# Side-chain changes in a minibinder for a DUF4156 domain-containing protein

The target is a DUF4156 domain-containing protein from Xanthomonadales.

Target sequence: MRALIGLALVSVLLAGCSSKEDRAVESCSAEIARQFTDKTYEIDAADMRANVKPEGDDMLRVTSSITFDPGLPREVKQTFDCKVRVRDDAMEVISVQYIW

Starting binder sequence: SEREEVIFLVELILQILKFGLREHEERIERFPKHAKRYKKIKKKVEKLQEEVDKLIREGDDNLVEVLRKIIEELKELHKELRELVDEVIPAEQ

A model of the two together, with the target as the first chain:
């Protein structure tokens, strides 16, 4: 059954394309990195991916948490709310808002 | 220390707030009523940044108490900015 090898390779290559939800998580992560070039922080991409929701006709909303200076006494953990507008050829981060 | 933690938090909130002001300025200024609210928020944030810088530089015994009050005021300004941004996003294509 050597034909299975060729078919499996094609399926794996096609399944490697990013979903819009995956791209939204990536875009939100990049925007957060841009905002906090001077900070140490952690975000959880799997939690972000699990919490992508539609918002209106052309947006996705990613809700998760960010932890600044994790493990240090001054550690701060906050919820963020990232809104991304989905276009055919682009993801545009509209806002990243933090909930206090 | 409590002092270190409060200074970190107030500077973090200021950083977030100033970034939000900068990133949404063009979008908000297209709408005259929103632009007026935006400028009021921006002026208050700038004043509070200056007050925070002065307080940290002086290092008085009541620093933590005063910074905690400023943190609460900054949280209110952040809420106002969030509301302002959310009001203009649906009007934009």
């Amino acid at each position: 059954m050597r034909a299975l090898i060729g078919l499996a390779l094609v399926s794996v290559l096609l399944a490697g394309c990013s979903s819009k939800e995956d791209r939204a998580v990536e875009s939100c992560s990049a925007e957060i990195a841009r905002q906090f070039t001077d900070k140490t922080y952690e975000i959880d991409a799997a939690d972000m991916r699990a919490n992508v929701k539609p918002e209106g006709d052309d947006m996705l909303r990613v809700t998760s948490s960010i932890t600044f200076d994790p493990g240090l006494p001054r550690e701060v953990k906050q919820t963020f709310d990232c809104k991304v507008r989905v276009r055919d050829d682009a993801m545009e981060v509209i806002s990243v808002q933090y909930i206090w | 220390s409590e002092r270190e933690e409060v200074i970190f938090l107030v500077e973090l909130i200021l950083q977030i707030l100033k970034f939000g002001l900068r990133e949404h300025e063009e979008r908000i200024e297209r709408f005259p009523k929103h632009a007026k609210r935006y400028k009021k928020i921006k002026k208050k944030v700038e004043k509070l940044q200056e007050e925070v810088d002065k307080l940290i530089r002086e290092g008085d015994d009541n620093l933590v108490e005063v910074l905690r009050k400023i943190i609460e005021e900054l949280k209110e300004l952040h809420k106002e900015l969030r509301e302002l941004v959310d009001e203009v996003i649906p009007a934009e294509q």

Every structure and binding outcome described here is computed, and none comes from an experiment.

## F19K + H78L

The first design changes two residues of the starting binder. F19, in helix 1, rests against target Q35, while H78, in helix 3, packs against target W100 and Y98 and hydrogen-bonds to W100 and the Y98 backbone. Predicted binding is unchanged, so the starting sequence stays. K19 still meets Q35, and L78 keeps only the packing on W100, which binder L9 now joins. The histidine's hydrogen bonds appear dispensable, unless the changes offset each other.

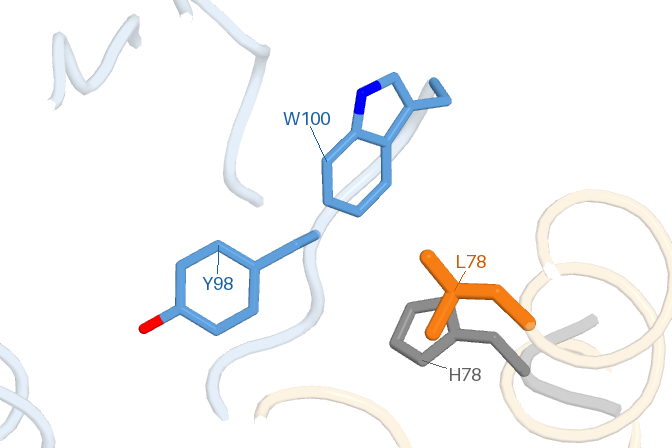
H78L beside target Y98 and W100, with the old side chain in gray, the new one in orange and target residues in blue. Each close-up shows one of several predicted models, with close polar atoms joined by dashes; a bond that most other predictions lack is treated as absent in the text.

## E92K

Binder E92, at the end of helix 3, only grazes target R85. Reversing its charge leaves predicted affinity about the same. K92 finds no lasting partner, suggesting that this peripheral contact contributes little.

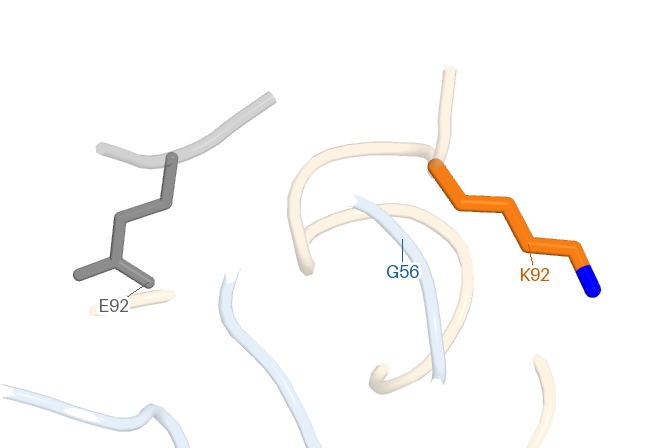
E92K near target G56, with the old binder overlaid on the new pose.

## L12F + I16F

In binder helix 1, L12 packs against target F68 and V76, and I16 against target F36, Y98 and W100. Making both aromatic is predicted to destabilize the complex. F12 adds W100 to its partners, F16 trades W100 for F68, and binder R27 hydrogen-bonds to the backbone of target I94. However, binder E5 leaves target P73 and R74, and binder F8 leaves target K39. One or both rings may be too bulky, displacing the start of the helix.

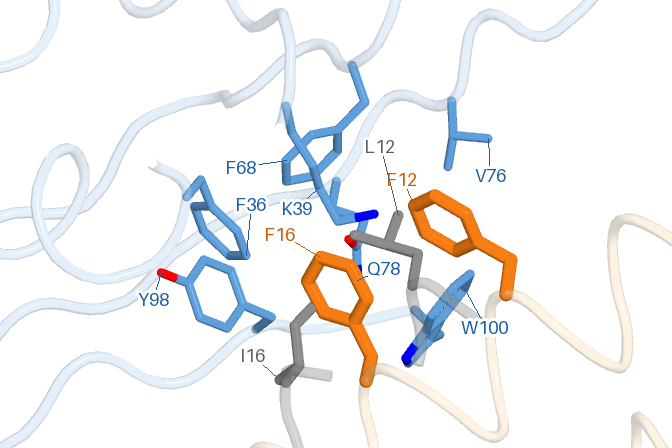
L12F + I16F among target F36, F68, V76, Y98 and W100.

## Q15A + I16K

Binder Q15 hydrogen-bonds to the target loop residues D38 and K39, and its neighbor I16 lies against the target's aromatic rings. The result is a large predicted loss. No reliable pose emerges, so new contacts cannot be assigned. Alanine cannot make the side-chain hydrogen bonds, and lysine would bring charge into a hydrophobic patch; either could be responsible.

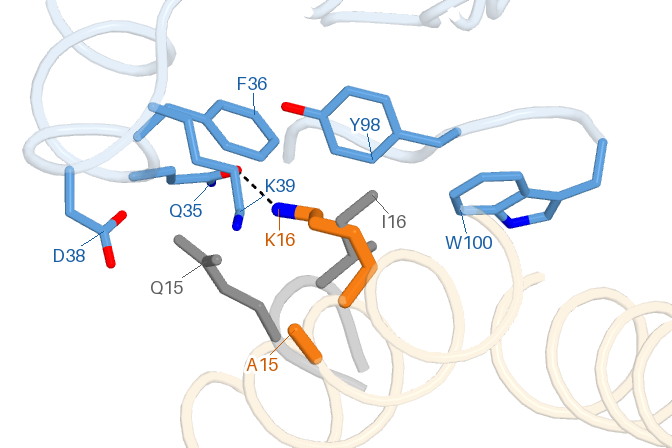
Q15A + I16K with target F36, D38, K39, Y98 and W100.

## Q93M

Q93, the binder's last residue, lies in a loop with no persistent target contact. With methionine there, predicted binding is unchanged. M93 merely brushes target D58, an acidic residue that offers little to a nonpolar side chain.

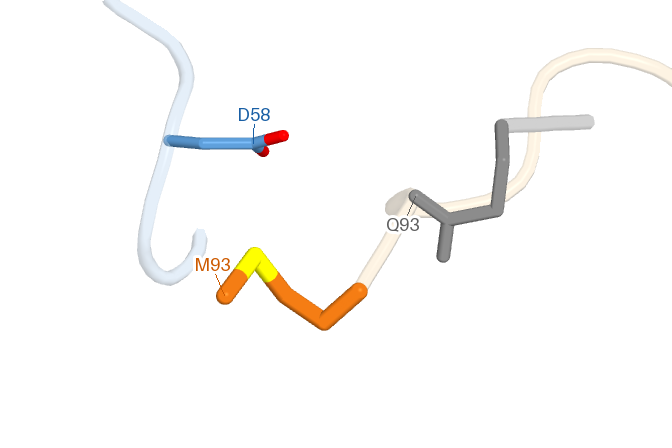
Q93M near target D58, with the old binder overlaid on the new pose.

## E5Q + D86T

Binder E5, early in helix 1, packs against target P73 and R74. Binder D86, in helix 3, forms a salt bridge with target K83 and a hydrogen bond with target Q97. Predicted affinity decreases. Q5 keeps its packing and adds a hydrogen bond to the P73 backbone, but T86 loses the salt bridge and scarcely reaches Q97, and binder I89 parts from target M59. A loosened helix 3 is a plausible cause, though neither change is tested alone.

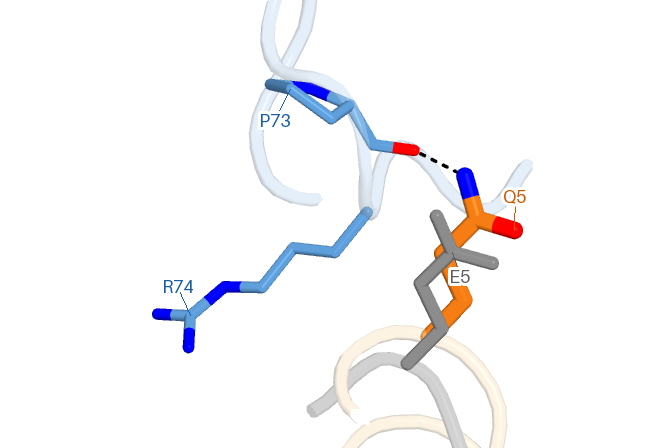
E5Q beside target P73 and R74.

## I13Q

Binder I13, in helix 1, packs against target W100. Glutamine here is predicted to stabilize the complex, and this becomes the best design so far. Q13 keeps the W100 contact and hydrogen-bonds to Q78 on a target strand. Binder L9, I71 and L74 also close around W100, while binder H78 gives up its hydrogen bonds and its packing on target Y98. Glutamine probably suits this site because its methylene groups can lie against the ring while its amide reaches a polar partner.

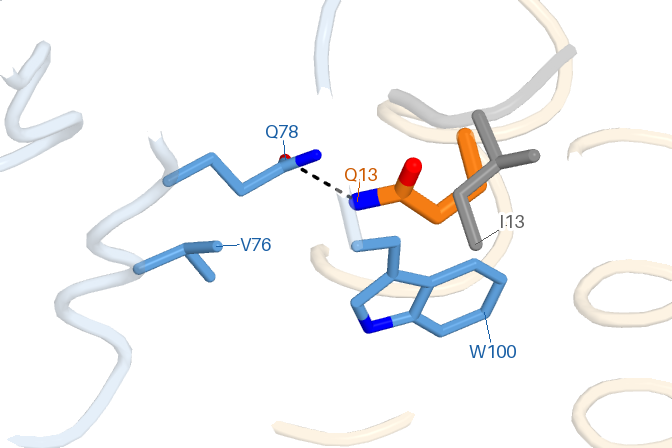
I13Q with target V76, Q78 and W100.

## R27Q + D86E

With Q13 carried forward, this design changes binder R27, which lightly touches target I94 from helix 1, and D86, the partner of target K83 and Q97. There is no clear predicted gain or loss. Q27 stays marginal. E86 keeps the salt bridge but lacks the Q97 hydrogen bond and approaches the like-charged target D81. Retaining the K83 pairing may be enough here.

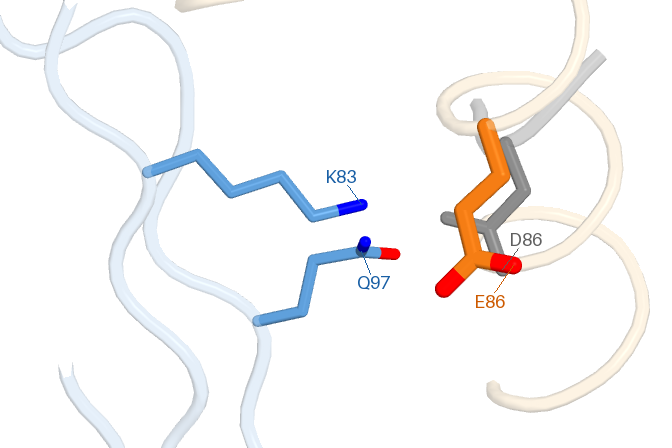
D86E with target K83 and Q97.

## L17H

Binder L17 sits in helix 1 without a steady target contact. Histidine brings a large predicted loss. H17 does not engage the target either. Binder L9 loses target W100, while binder Q13 gains a hydrogen bond to it and binder L12 reaches target K39. These small shifts do not explain so large an effect.

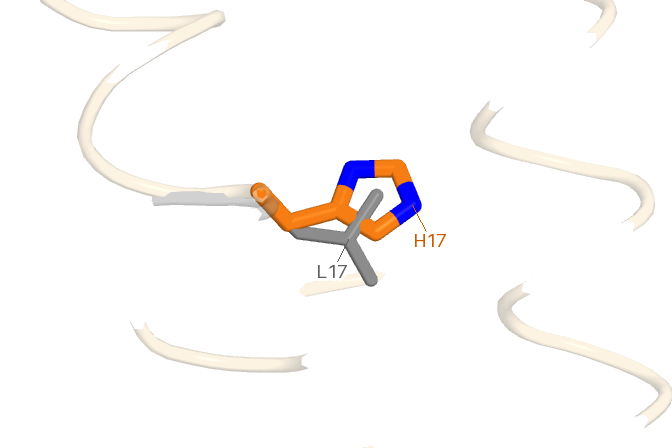
L17H, with no target residue close enough to be drawn.

## D86E

Here binder D86, which bonds to target K83 and Q97, is lengthened on its own. Predicted affinity holds level, and the change is not kept. E86 preserves both interactions but comes near the acidic target E55. Either acid seems able to serve the lysine.

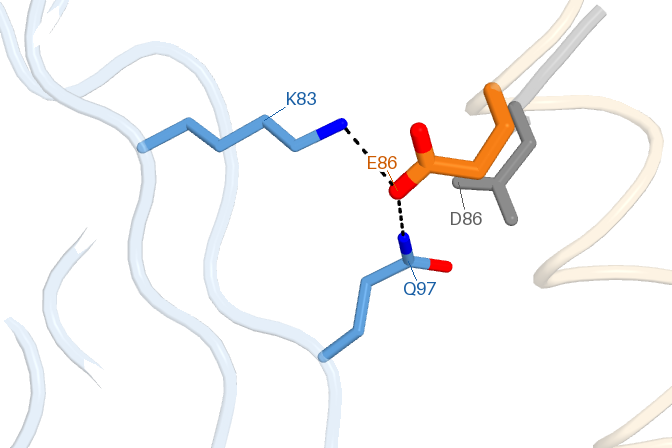
D86E beside target K83 and Q97.

## L17H + F19I

This design pairs histidine at the non-contacting binder position 17 with a change to F19, which packs against target Q35. Predicted binding is unchanged relative to the best design so far. I19 touches target F36 as well as Q35, while binder L9 loses target W100 and binder Q15 loses a hydrogen bond to the Q35 backbone. Since L17H alone gives a large predicted loss, isoleucine may be compensating, although the contacts do not show how it could recover so much.

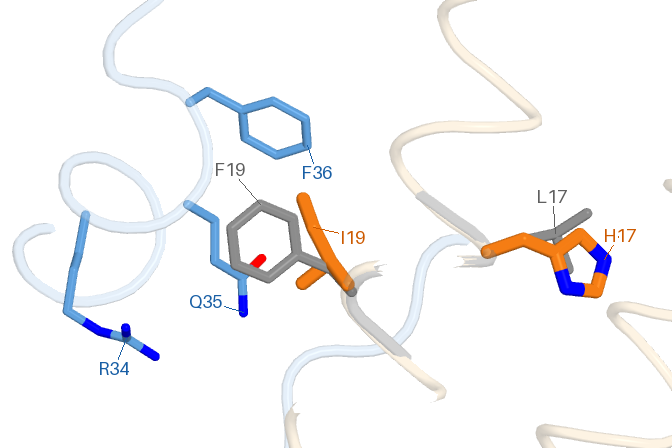
L17H + F19I, with target R34, Q35 and F36.

## E5D + F8Y

Binder E5 lies against target P73 and R74, and binder F8 nestles among target K39, F68, D69, R74 and V76. Predicted binding is reduced. The shorter D5 misses P73, Y8 loses F68 and D69, and binder Q15 again releases the backbone of target Q35. The tyrosine hydroxyl may fit poorly in a site that accommodates a plain ring, but the two changes are not separated.

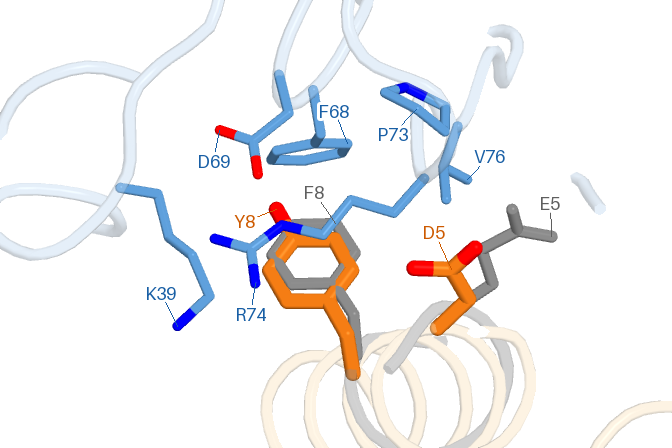
E5D + F8Y with target K39, F68, D69, P73, R74 and V76.

## F19I + D86E

The changes fall on binder F19, against target Q35, and binder D86, against target K83 and Q97. Predicted affinity increases, and both join Q13 in the best design so far. I19 adds packing on target F36, and E86 keeps the aspartate's interactions despite the nearby target E55. Binder Q15 loses its bond to the Q35 backbone. Because D86E alone is neutral in the predictions, the branched isoleucine's fit against F36 is the likelier source, though the gain may need both changes.

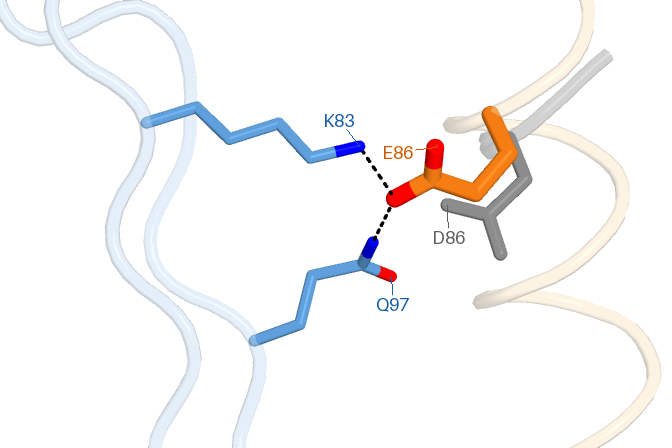
D86E with target K83 and Q97.

## E5S

Binder E5 packs against the target loop at P73 and R74. Serine leaves predicted binding unchanged. S5 touches only R74, against which binder E4 now also packs. Neither the charge at position 5 nor the P73 contact seems essential, which points toward D86T and F8Y as the costlier changes in the earlier pairs.

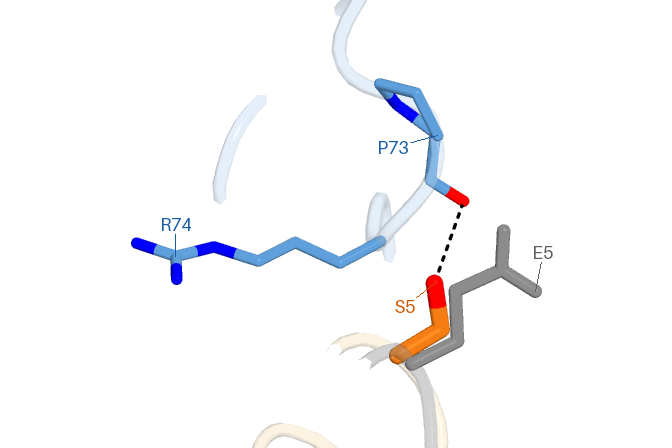
E5S beside target P73 and R74.

## K18F

K18, in binder helix 1, has no regular partner on the target. The switch to phenylalanine is predicted neither to stabilize nor to destabilize the complex. F18 also stays clear of the target, so its hydrophobic surface probably goes unused.

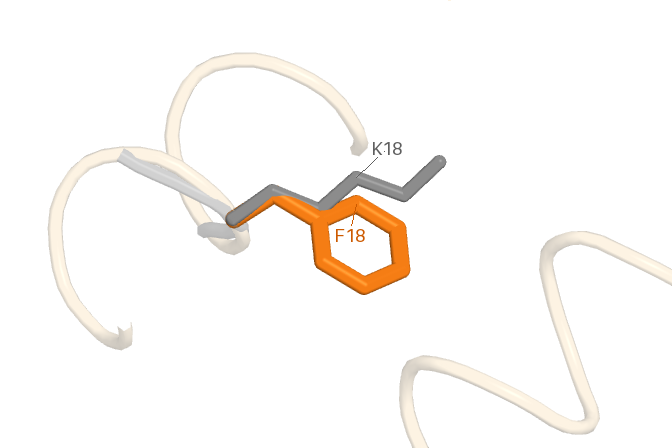
K18F, with no target residue near enough to be shown.

## E26K + K69E

Neither E26 in binder helix 1 nor K69 in binder helix 3 holds a target contact. Swapping their charges leaves predicted affinity much as it was. Both new side chains remain off the interface, and the binder's net charge is preserved, which may explain the tolerance.

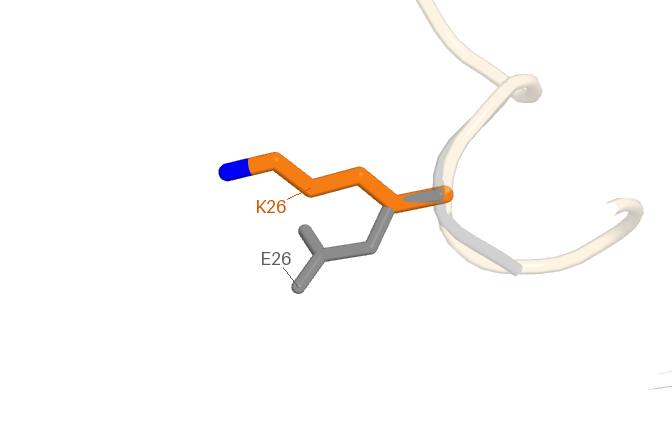
E26K, with no target residue within drawing range.

## R30K

Binder R30, farther along helix 1, makes no sustained contact with the target. Predicted binding is unchanged with lysine, which keeps the positive charge and likewise finds no partner.

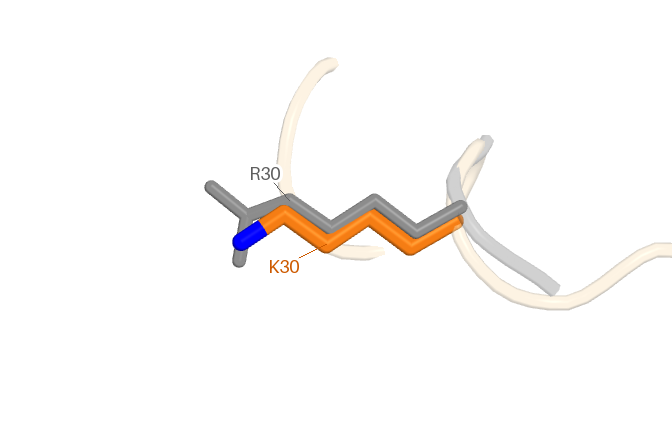
R30K, with no target residue close enough to appear.

## Q13I + R30K

Binder Q13, which hydrogen-bonds to target Q78 and packs against target W100, reverts to isoleucine, alongside the change at the non-contacting R30. The pair is predicted to destabilize the complex. I13 still touches W100 but cannot bond to Q78. Binder I71 and L74 withdraw from W100, binder I16 returns to it, and binder H78 regains target Y98. As R30K alone makes no predicted difference, the reversal most likely accounts for the loss, supporting the earlier reading of glutamine.

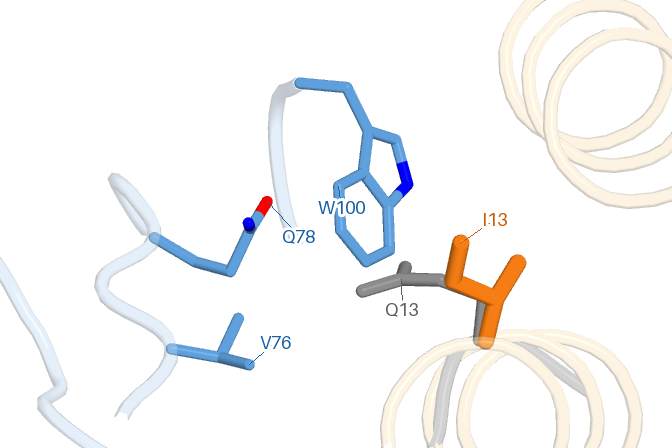
Q13I with target V76, Q78 and W100.

## The resulting design

The best design overall carries I13Q + F19I + D86E. It shows a large predicted gain over the starting binder, and its interface is modelled with confidence.

Final binder sequence: SEREEVIFLVELQLQILKIGLREHEERIERFPKHAKRYKKIKKKVEKLQEEVDKLIREGDDNLVEVLRKIIEELKELHKELRELVEEVIPAEQ

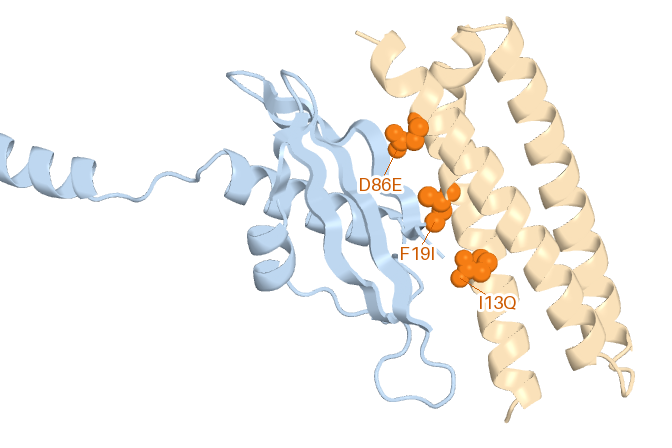
The final complex, with the target in pale blue, the binder in pale orange and side chains that differ from the start as orange spheres.

## What the predictions favor against this target

The predictions favor a hydrophobic face on binder helix 1, with F8, L9, L12 and I16 covering target F36, F68, V76 and Y98. Glutamine at binder position 13 has the clearest support: it bonds to target Q78 while binder L9, I71, L74, K75 and H78 help enclose target W100. Isoleucine at position 19, reaching target Q35 and F36, is favored in combination with E86.

Polar contacts border this core. Binder Q15 hydrogen-bonds to target D38 and K39, and an acid at position 86, of either length, pairs with target K83. Binder E4 and E23 form salt bridges with target R74 and R34, though neither is varied.

The predictions argue against phenylalanine at both 12 and 16, and against Q15A + I16K, E5D + F8Y and E5Q + D86T, each tested only as a pair. Leucine is the safer choice at 17, even without a target contact. Serine is tolerated at 5, and the changes tried at binder positions 18, 26, 27, 30, 69, 92 and 93 offer no predicted benefit.